Student: The target is a Rap1a/Tai family immunity protein from Azovibrio restrictus.

Target sequence: MDVRHFLLTCLCALPLAVQAYSGPELQEDCLAAEQLLTGQKSTDIFHSVKSSRCLTYLDGFLDGYGIGDRLADKVGVRLNAFCAPRGQEDRIRLVRAVLAYLDRQPPFPKDSEIGAAQVVGAAFSKAFACKE

Starting minibinder: GKKKMTMKEAIENEDTLDKFADLLLDAGDDSKDPAIKKGFKALSKDQLKEAMKAFYNGDYDFDLPDEAKNNPFFDFLYIIFYLSKDKKEPYFSQ

This is the structural model for those sequences.
Amino acid sequence: MDVRHFLLTCLCALPLAVQAYSGPELQEDCLAAEQLLTGQKSTDIFHSVKSSRCLTYLDGFLDGYGIGDRLADKVGVRLNAFCAPRGQEDRIRLVRAVLAYLDRQPPFPKDSEIGAAQVVGAAFSKAFACKE
Amino acid sequence: GKKKMTMKEAIENEDTLDKFADLLLDAGDDSKDPAIKKGFKALSKDQLKEAMKAFYNGDYDFDLPDEAKNNPFFDFLYIIFYLSKDKKEPYFSQ
């Protein structure tokens, strides 16, 4: 078996973990993403994987919201949960919104069942209120 | 005027809810994410409409198939319906 097949096998295991993505996992990964985006170095061999999971999850979360907003618009419904920015330079703002929200919360309980979506939704609603 | 309906008004309007569910099912069938596609295929239109109402009302115990519940499909419904209620404090302890 060559290295490419071994690496593909390992990468397939990572998507399964993302399917059950938890608030605690998101927190760990977004700490790594903040370090990456601010140019900090890390000795953690999983640093780039953790950073990528956070950033990819946040991008997917906003993509899902955007699809939902377009579908709601077709039936005359306004989504008004948050108005998050989507520029490349705004990625650090998204990560920091999540981390700032979590810093204001109690630590996750042991064996927490809180999902990443609940965390991100709450964080973005707090950090990126829509103008009215 | 030009004011769009709130999500509260939409959930209470059966014609709007029905059209919204149709659009969601079509979008789910076109999704490039296999877990999202599988989640939508696990629900009938009537089940989706009841899930939409349940999520809007914060009922996380609503009976969803595993294909719909523990994947990006659940996140998508959460984003669309629960957050659109303008509820800032999810089940996450504050």

All structures and binding effects here are computed, not measured.

Would the binder with Phe20Val, Tyr60Ala and Asn70Glu bind better or worse than the starting design?

Tutor: Far worse, by prediction. Binder Phe20 lies against target Leu71, Ala72 and Val75, while the other two hardly engage. Valine may be too short to cover that patch, but the variant cannot be placed reliably.

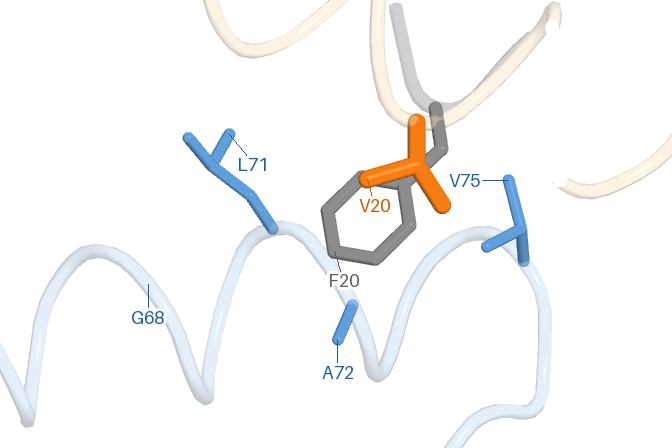
Phe20Val, with the old side chain gray, the new one orange, and target Leu71, Ala72 and Val75 blue. In every panel, a dashed line is a polar contact in that particular model; the text goes by what most predictions agree on, which may be fewer bonds.

Student: True or false: Met5Ser, Thr16Tyr and Phe74His loosen binding.

Tutor: True, the predicted loss is large. Binder Ser5 keeps the backbone hydrogen bonds to target Gly76 and Arg78 but loses methionine's contact with Val77. Binder Tyr16 switches from target Val75 to Val77, and binder His74 makes no lasting contact. Lost hydrophobic packing may be responsible.

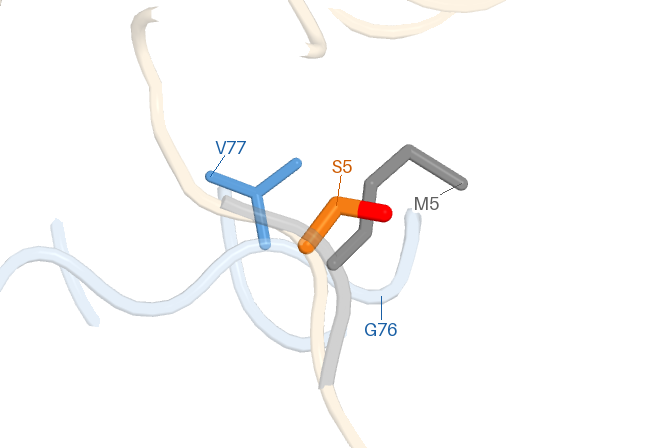
Met5Ser beside target Gly76 and Val77.

Student: Does the binder do better with Asn70His, Phe76Ala and Glu89Val?

Tutor: No, it is predicted to do worse. Binder position 76 trades target Gly64 and Ile67 for Phe61, Val89 meets target Ala122, and His70 grazes target Val18. These contacts perhaps fail to replace the ring's.

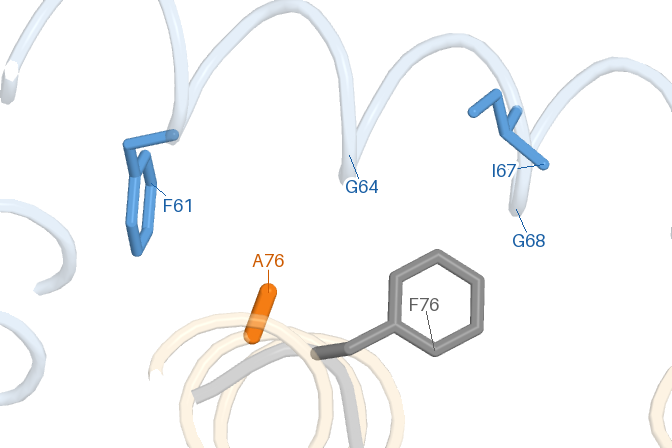
Phe76Ala among target Phe61, Gly64 and Ile67.

Student: Quick check on Phe20Met, Leu24Val and Phe92Met: gain, loss, or wash?

Tutor: A large predicted loss, with no dependable structure to inspect. Two binder rings go, including Phe92 against target Gln105, Phe108 and Ile114. Flexible methionines may replace flat rings poorly.

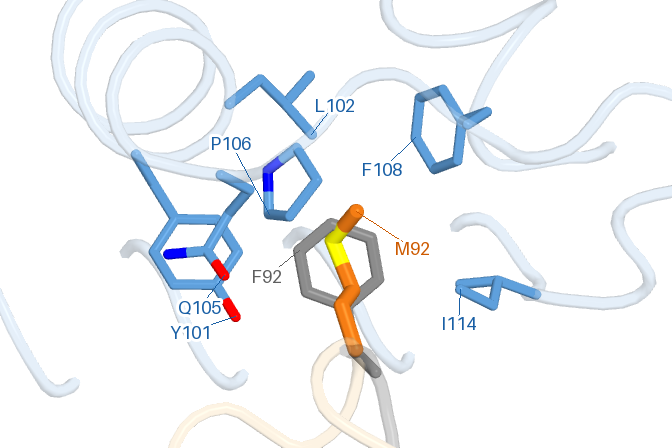
Phe92Met near target Gln105, Phe108 and Ile114.

Student: Does binding survive Phe20Pro, Phe74Asn and Leu83Lys intact?

Tutor: No, modelled binding weakens greatly, and the binder's placement is uncertain. Proline could disrupt its helix, and lysine puts a charge where binder Leu83 meets target Gly121.

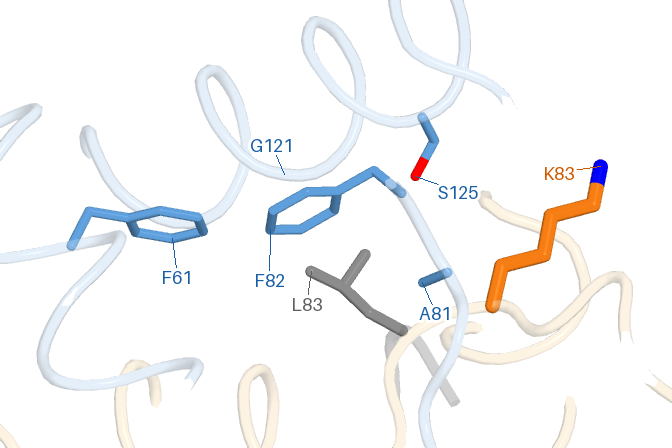
Leu83Lys near target Ala81, Gly121 and Ser125.

Student: What would you expect from Leu23Gly, Tyr60Arg and Phe92Asn?

Tutor: Probably weaker binding. The binder shifts, its Gly23 loses leucine's packing against target Lys74 and Val75, and its Asn92 holds nothing steadily. Binder position 60 still just brushes target Gln118, so the two lost hydrophobic side chains seem the likelier cause.

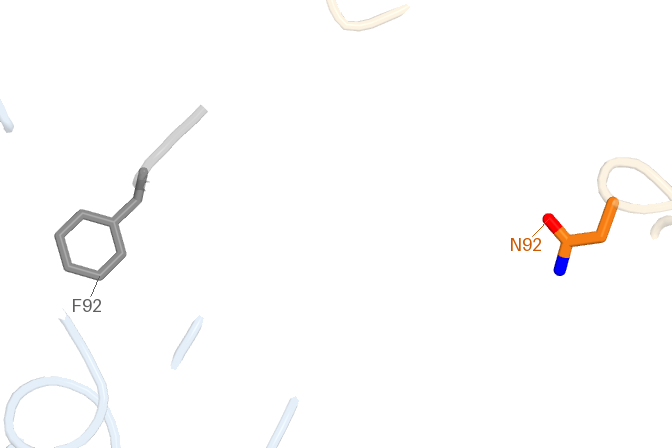
Phe92Asn, with the old binder overlaid on the new pose.

Student: Would Tyr60Leu, Ile79Met and Tyr91Phe bind better or worse than the start, still the best design so far?

Tutor: Better, by prediction, and all three carry forward. Binder Met79 adds target Gly64 to Phe61 and Tyr65, Phe91 moves from target Ile114 to Ala122, and Leu60 only skims target Gln118. A flexible chain and a less polar ring may suit these largely nonpolar surfaces, though neither is tested alone.

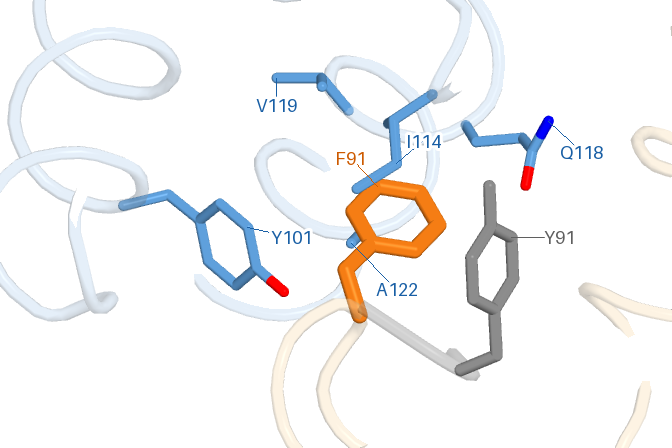
Tyr91Phe near target Ile114 and Ala122, with the old binder overlaid on the new pose.

Student: True or false: adding Asp33Asn and Ile36Leu weakens binding.

Tutor: False, predicted binding tightens, and both are kept. Neither position steadily touches the target before or after, so contacts don't explain it.

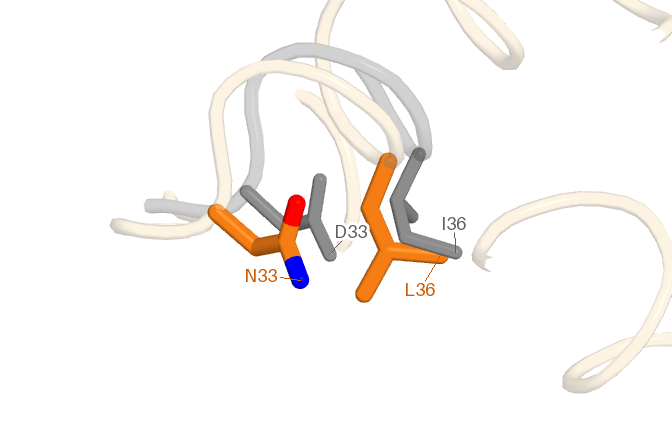
Asp33Asn and Ile36Leu on the binder.

Student: Is binding better with Lys4Ser and Phe76Ala?

Tutor: No, it is predicted to be about the same, so neither is kept. The binder loses its salt bridge to target Asp73, and its position 76 leaves target Ile67, Gly68 and Leu71 for Phe61, Gly64 and Tyr65. A shift brings binder Phe20, Leu23 and Leu24 onto target Leu71, possibly compensating.

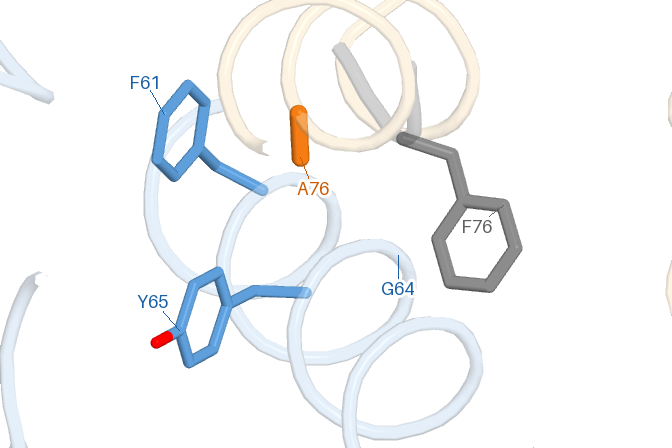
Phe76Ala near target Phe61, Gly64 and Tyr65, with the old binder overlaid on the new pose.

Student: Phe20Tyr, Ser84Ala and Ser93Lys: gain, loss, or wash?

Tutor: A large computed loss. Binder Tyr20 gains a hydrogen bond to the backbone of target Gly68, Ala84 loses a faint touch on target Leu79, and Lys93 stays unengaged. The contacts give no clear reason.

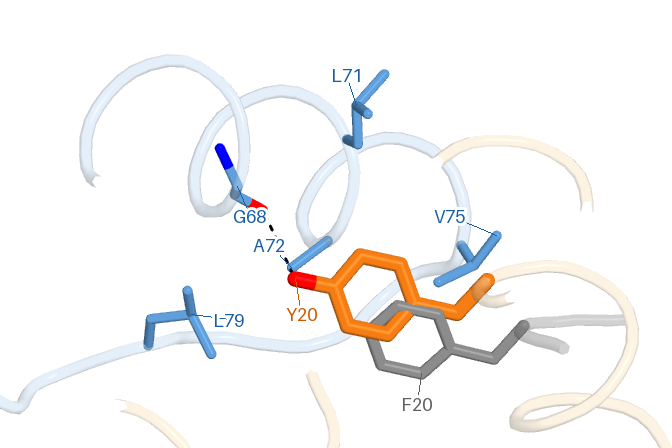
Phe20Tyr beside target Gly68, Leu71, Ala72 and Val75.

Student: Does binding survive Asp26Glu, Leu36Ile and Met79Pro?

Tutor: It is predicted to weaken. Of these binder positions, only 79 touches the target, keeping Phe61 and Tyr65 there but losing Gly64. Proline lacks a backbone amide hydrogen and may distort this interface helix.

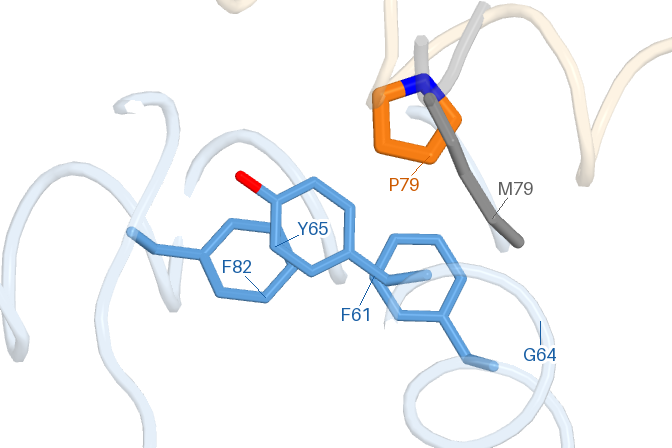
Met79Pro beside target Phe61, Gly64 and Tyr65.

Student: What should Phe76His, Ile80Tyr and Phe91Asn do?

Tutor: The expectation is weaker binding. Binder Tyr80 gains hydrogen bonds to the target backbone at Gly64 and Gly68, but binder His76 and Asn91 scarcely make contact. Losing Phe91's packing against target Tyr101, Ile114, Val119 and Ala122 may help outweigh those bonds.

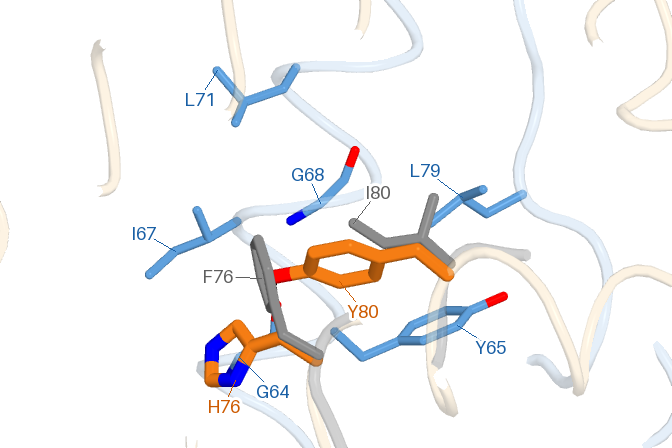
Ile80Tyr and Phe76His near target Gly64, Tyr65 and Gly68.

Student: Would Ala10Val with Phe20Tyr bind better or worse than the best design so far?

Tutor: Far worse, as modelled. Binder Val10 rests more fully on target Val77, and Tyr20 again bonds to target Gly68, while binder Met5 and Ala27 lose target Val77 and Leu71, respectively. Burying a hydroxyl means stripping away water, a cost this arrangement may not repay.

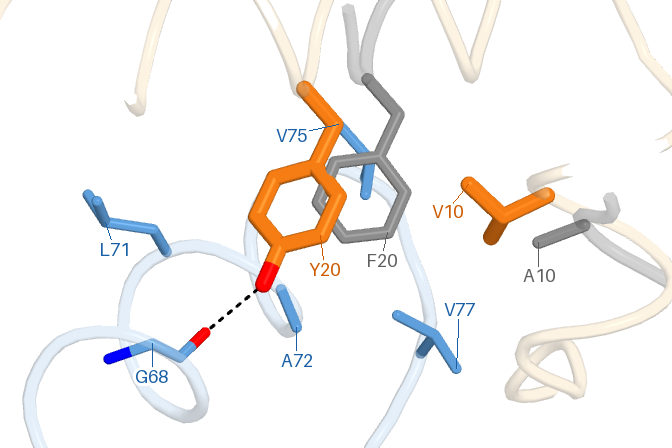
Phe20Tyr and Ala10Val near target Gly68, Leu71 and Val77.

Student: True or false: Thr6Val, Leu83Trp and Phe91Val make binding less tight.

Tutor: True, the predicted drop is large. Binder Val6 stays peripheral, Trp83 reaches beyond target Gly121 to Ala122, and Val91 only skims the patch phenylalanine covers. The binder shifts, perhaps from too much bulk at 83 and too little at 91.

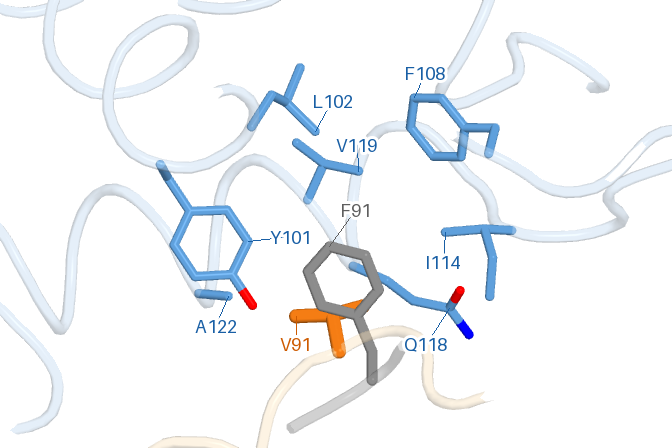
Phe91Val near target Tyr101, Ile114 and Ala122.

Student: Does the binder bind better with Phe20Tyr, Phe76Ser and Ile80Ser?

Tutor: Yes, predicted binding improves, making this the best design so far. The binder repositions: its Ser76 leaves target Ile67, Gly68 and Leu71 to hydrogen-bond with the backbone of Phe61 and Tyr65. Binder Ser80 swaps target Gly68 and Leu79 for Tyr65, and Tyr20 bonds to target Gly68. Small side chains may let the binder settle against this glycine-rich helix and accommodate the tyrosine, but the credit belongs to the combination.

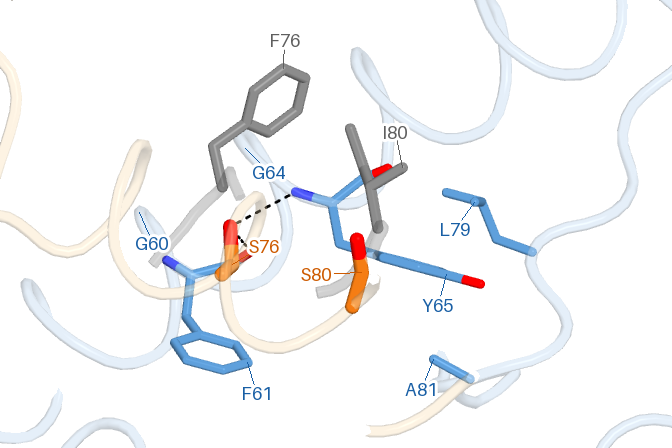
Phe76Ser and Ile80Ser near target Phe61 and Tyr65, with the old binder overlaid on the new pose.

Student: Lys19Gln, Phe73His and Ser80Asn: gain, loss, or wash?

Tutor: A large predicted loss. Binder Gln19 stays marginal, while His73 bonds to the backbone of target Gly60 but loses Ile67. Binder Asn80 reaches target Leu79, which binder Phe81 loses, and binder Lys87 no longer bonds to target Asn80. The larger residue at binder position 80 may crowd the fit.

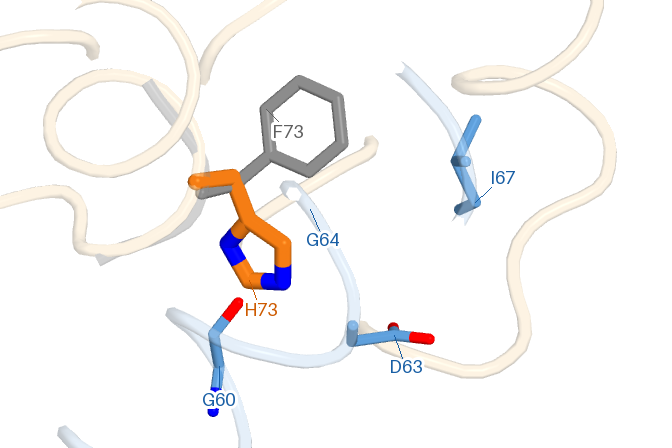
Phe73His beside target Gly60, Asp63, Gly64 and Ile67.

Student: Does binding come through Met79Ala and Ser80Thr intact?

Tutor: No, computed binding falls sharply. Binder Ala79 touches target Phe61 instead of Ala117 and Gln118. Binder Thr80 adds target Leu79, and the same binder Phe81 and Lys87 contacts disappear, again suggesting crowding, although methionine's lost reach could also matter.

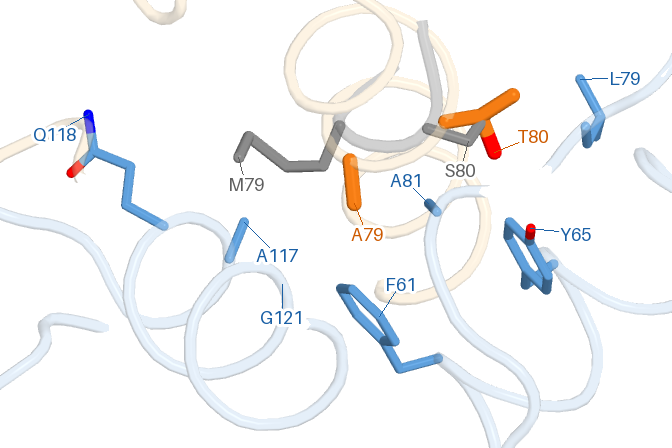
Met79Ala and Ser80Thr near target Phe61, Leu79, Ala117 and Gln118.

Student: What do you expect of Leu60Tyr, Met79Trp and Phe92Trp?

Tutor: Much weaker predicted binding. Binder position 60 stays on target Gln118, while Trp79 and Trp92 add hydrogen bonds to the target backbone at Ala117 and Pro106. However, binder Lys87 loses its bond to target Asn80, and Glu89 its packing against target Lys126. The bulky rings may disturb the wider fit.

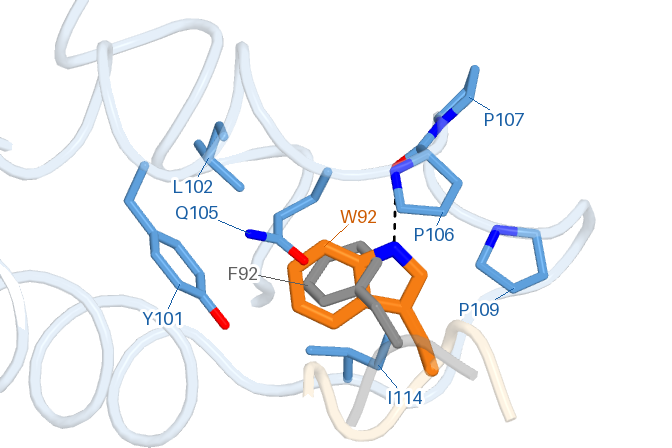
Phe92Trp among target Tyr101, Gln105, Pro106 and Ile114.

Student: Which design is best overall?

Tutor: The one from round fifteen, predicted to bind far better than the start. It carries Phe20Tyr, Asp33Asn, Ile36Leu, Tyr60Leu, Phe76Ser, Ile79Met, Ile80Ser and Tyr91Phe.

Final sequence: GKKKMTMKEAIENEDTLDKYADLLLDAGDDSKNPALKKGFKALSKDQLKEAMKAFYNGDLDFDLPDEAKNNPFFDSLYMSFYLSKDKKEPFFSQ

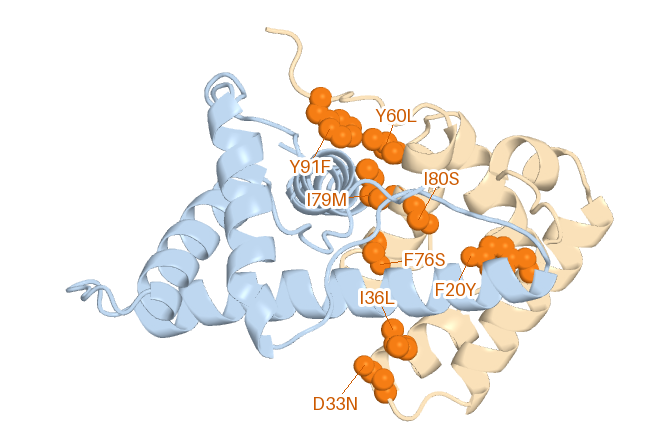
The final complex, with the target pale blue, the binder pale orange and the mutated side chains as orange spheres.

Student: What does this target want from a binder?

Tutor: The predictions favor an aromatic ring at binder position 20, with Leu23, over target Leu71 and Val75, and phenylalanines at binder 91 and 92 around target Ile114. They favor small serines at binder 76 and 80 against target Tyr65, the only setting tried in which Tyr20 is part of a gain. Flexible Met79 and moderately sized Leu83 on the binder cover the target helix from Ala117 to Ser125.

Polar contacts complete the modelled interface: binder Met5 pairs with the target backbone at Gly76 and Arg78, binder Asp75 bonds to target Tyr57, and binder Lys4 and Glu89 form salt bridges with target Asp73 and Lys126.

The predictions disfavor designs that put proline in interface helices, remove the rings at binder 20, 91 or 92, enlarge Ser80, or place tryptophan at 79, 83 or 92. Because the mutations come in groups, each preference is an inference, and a new hydrogen bond appears worthwhile only when the surrounding fit holds.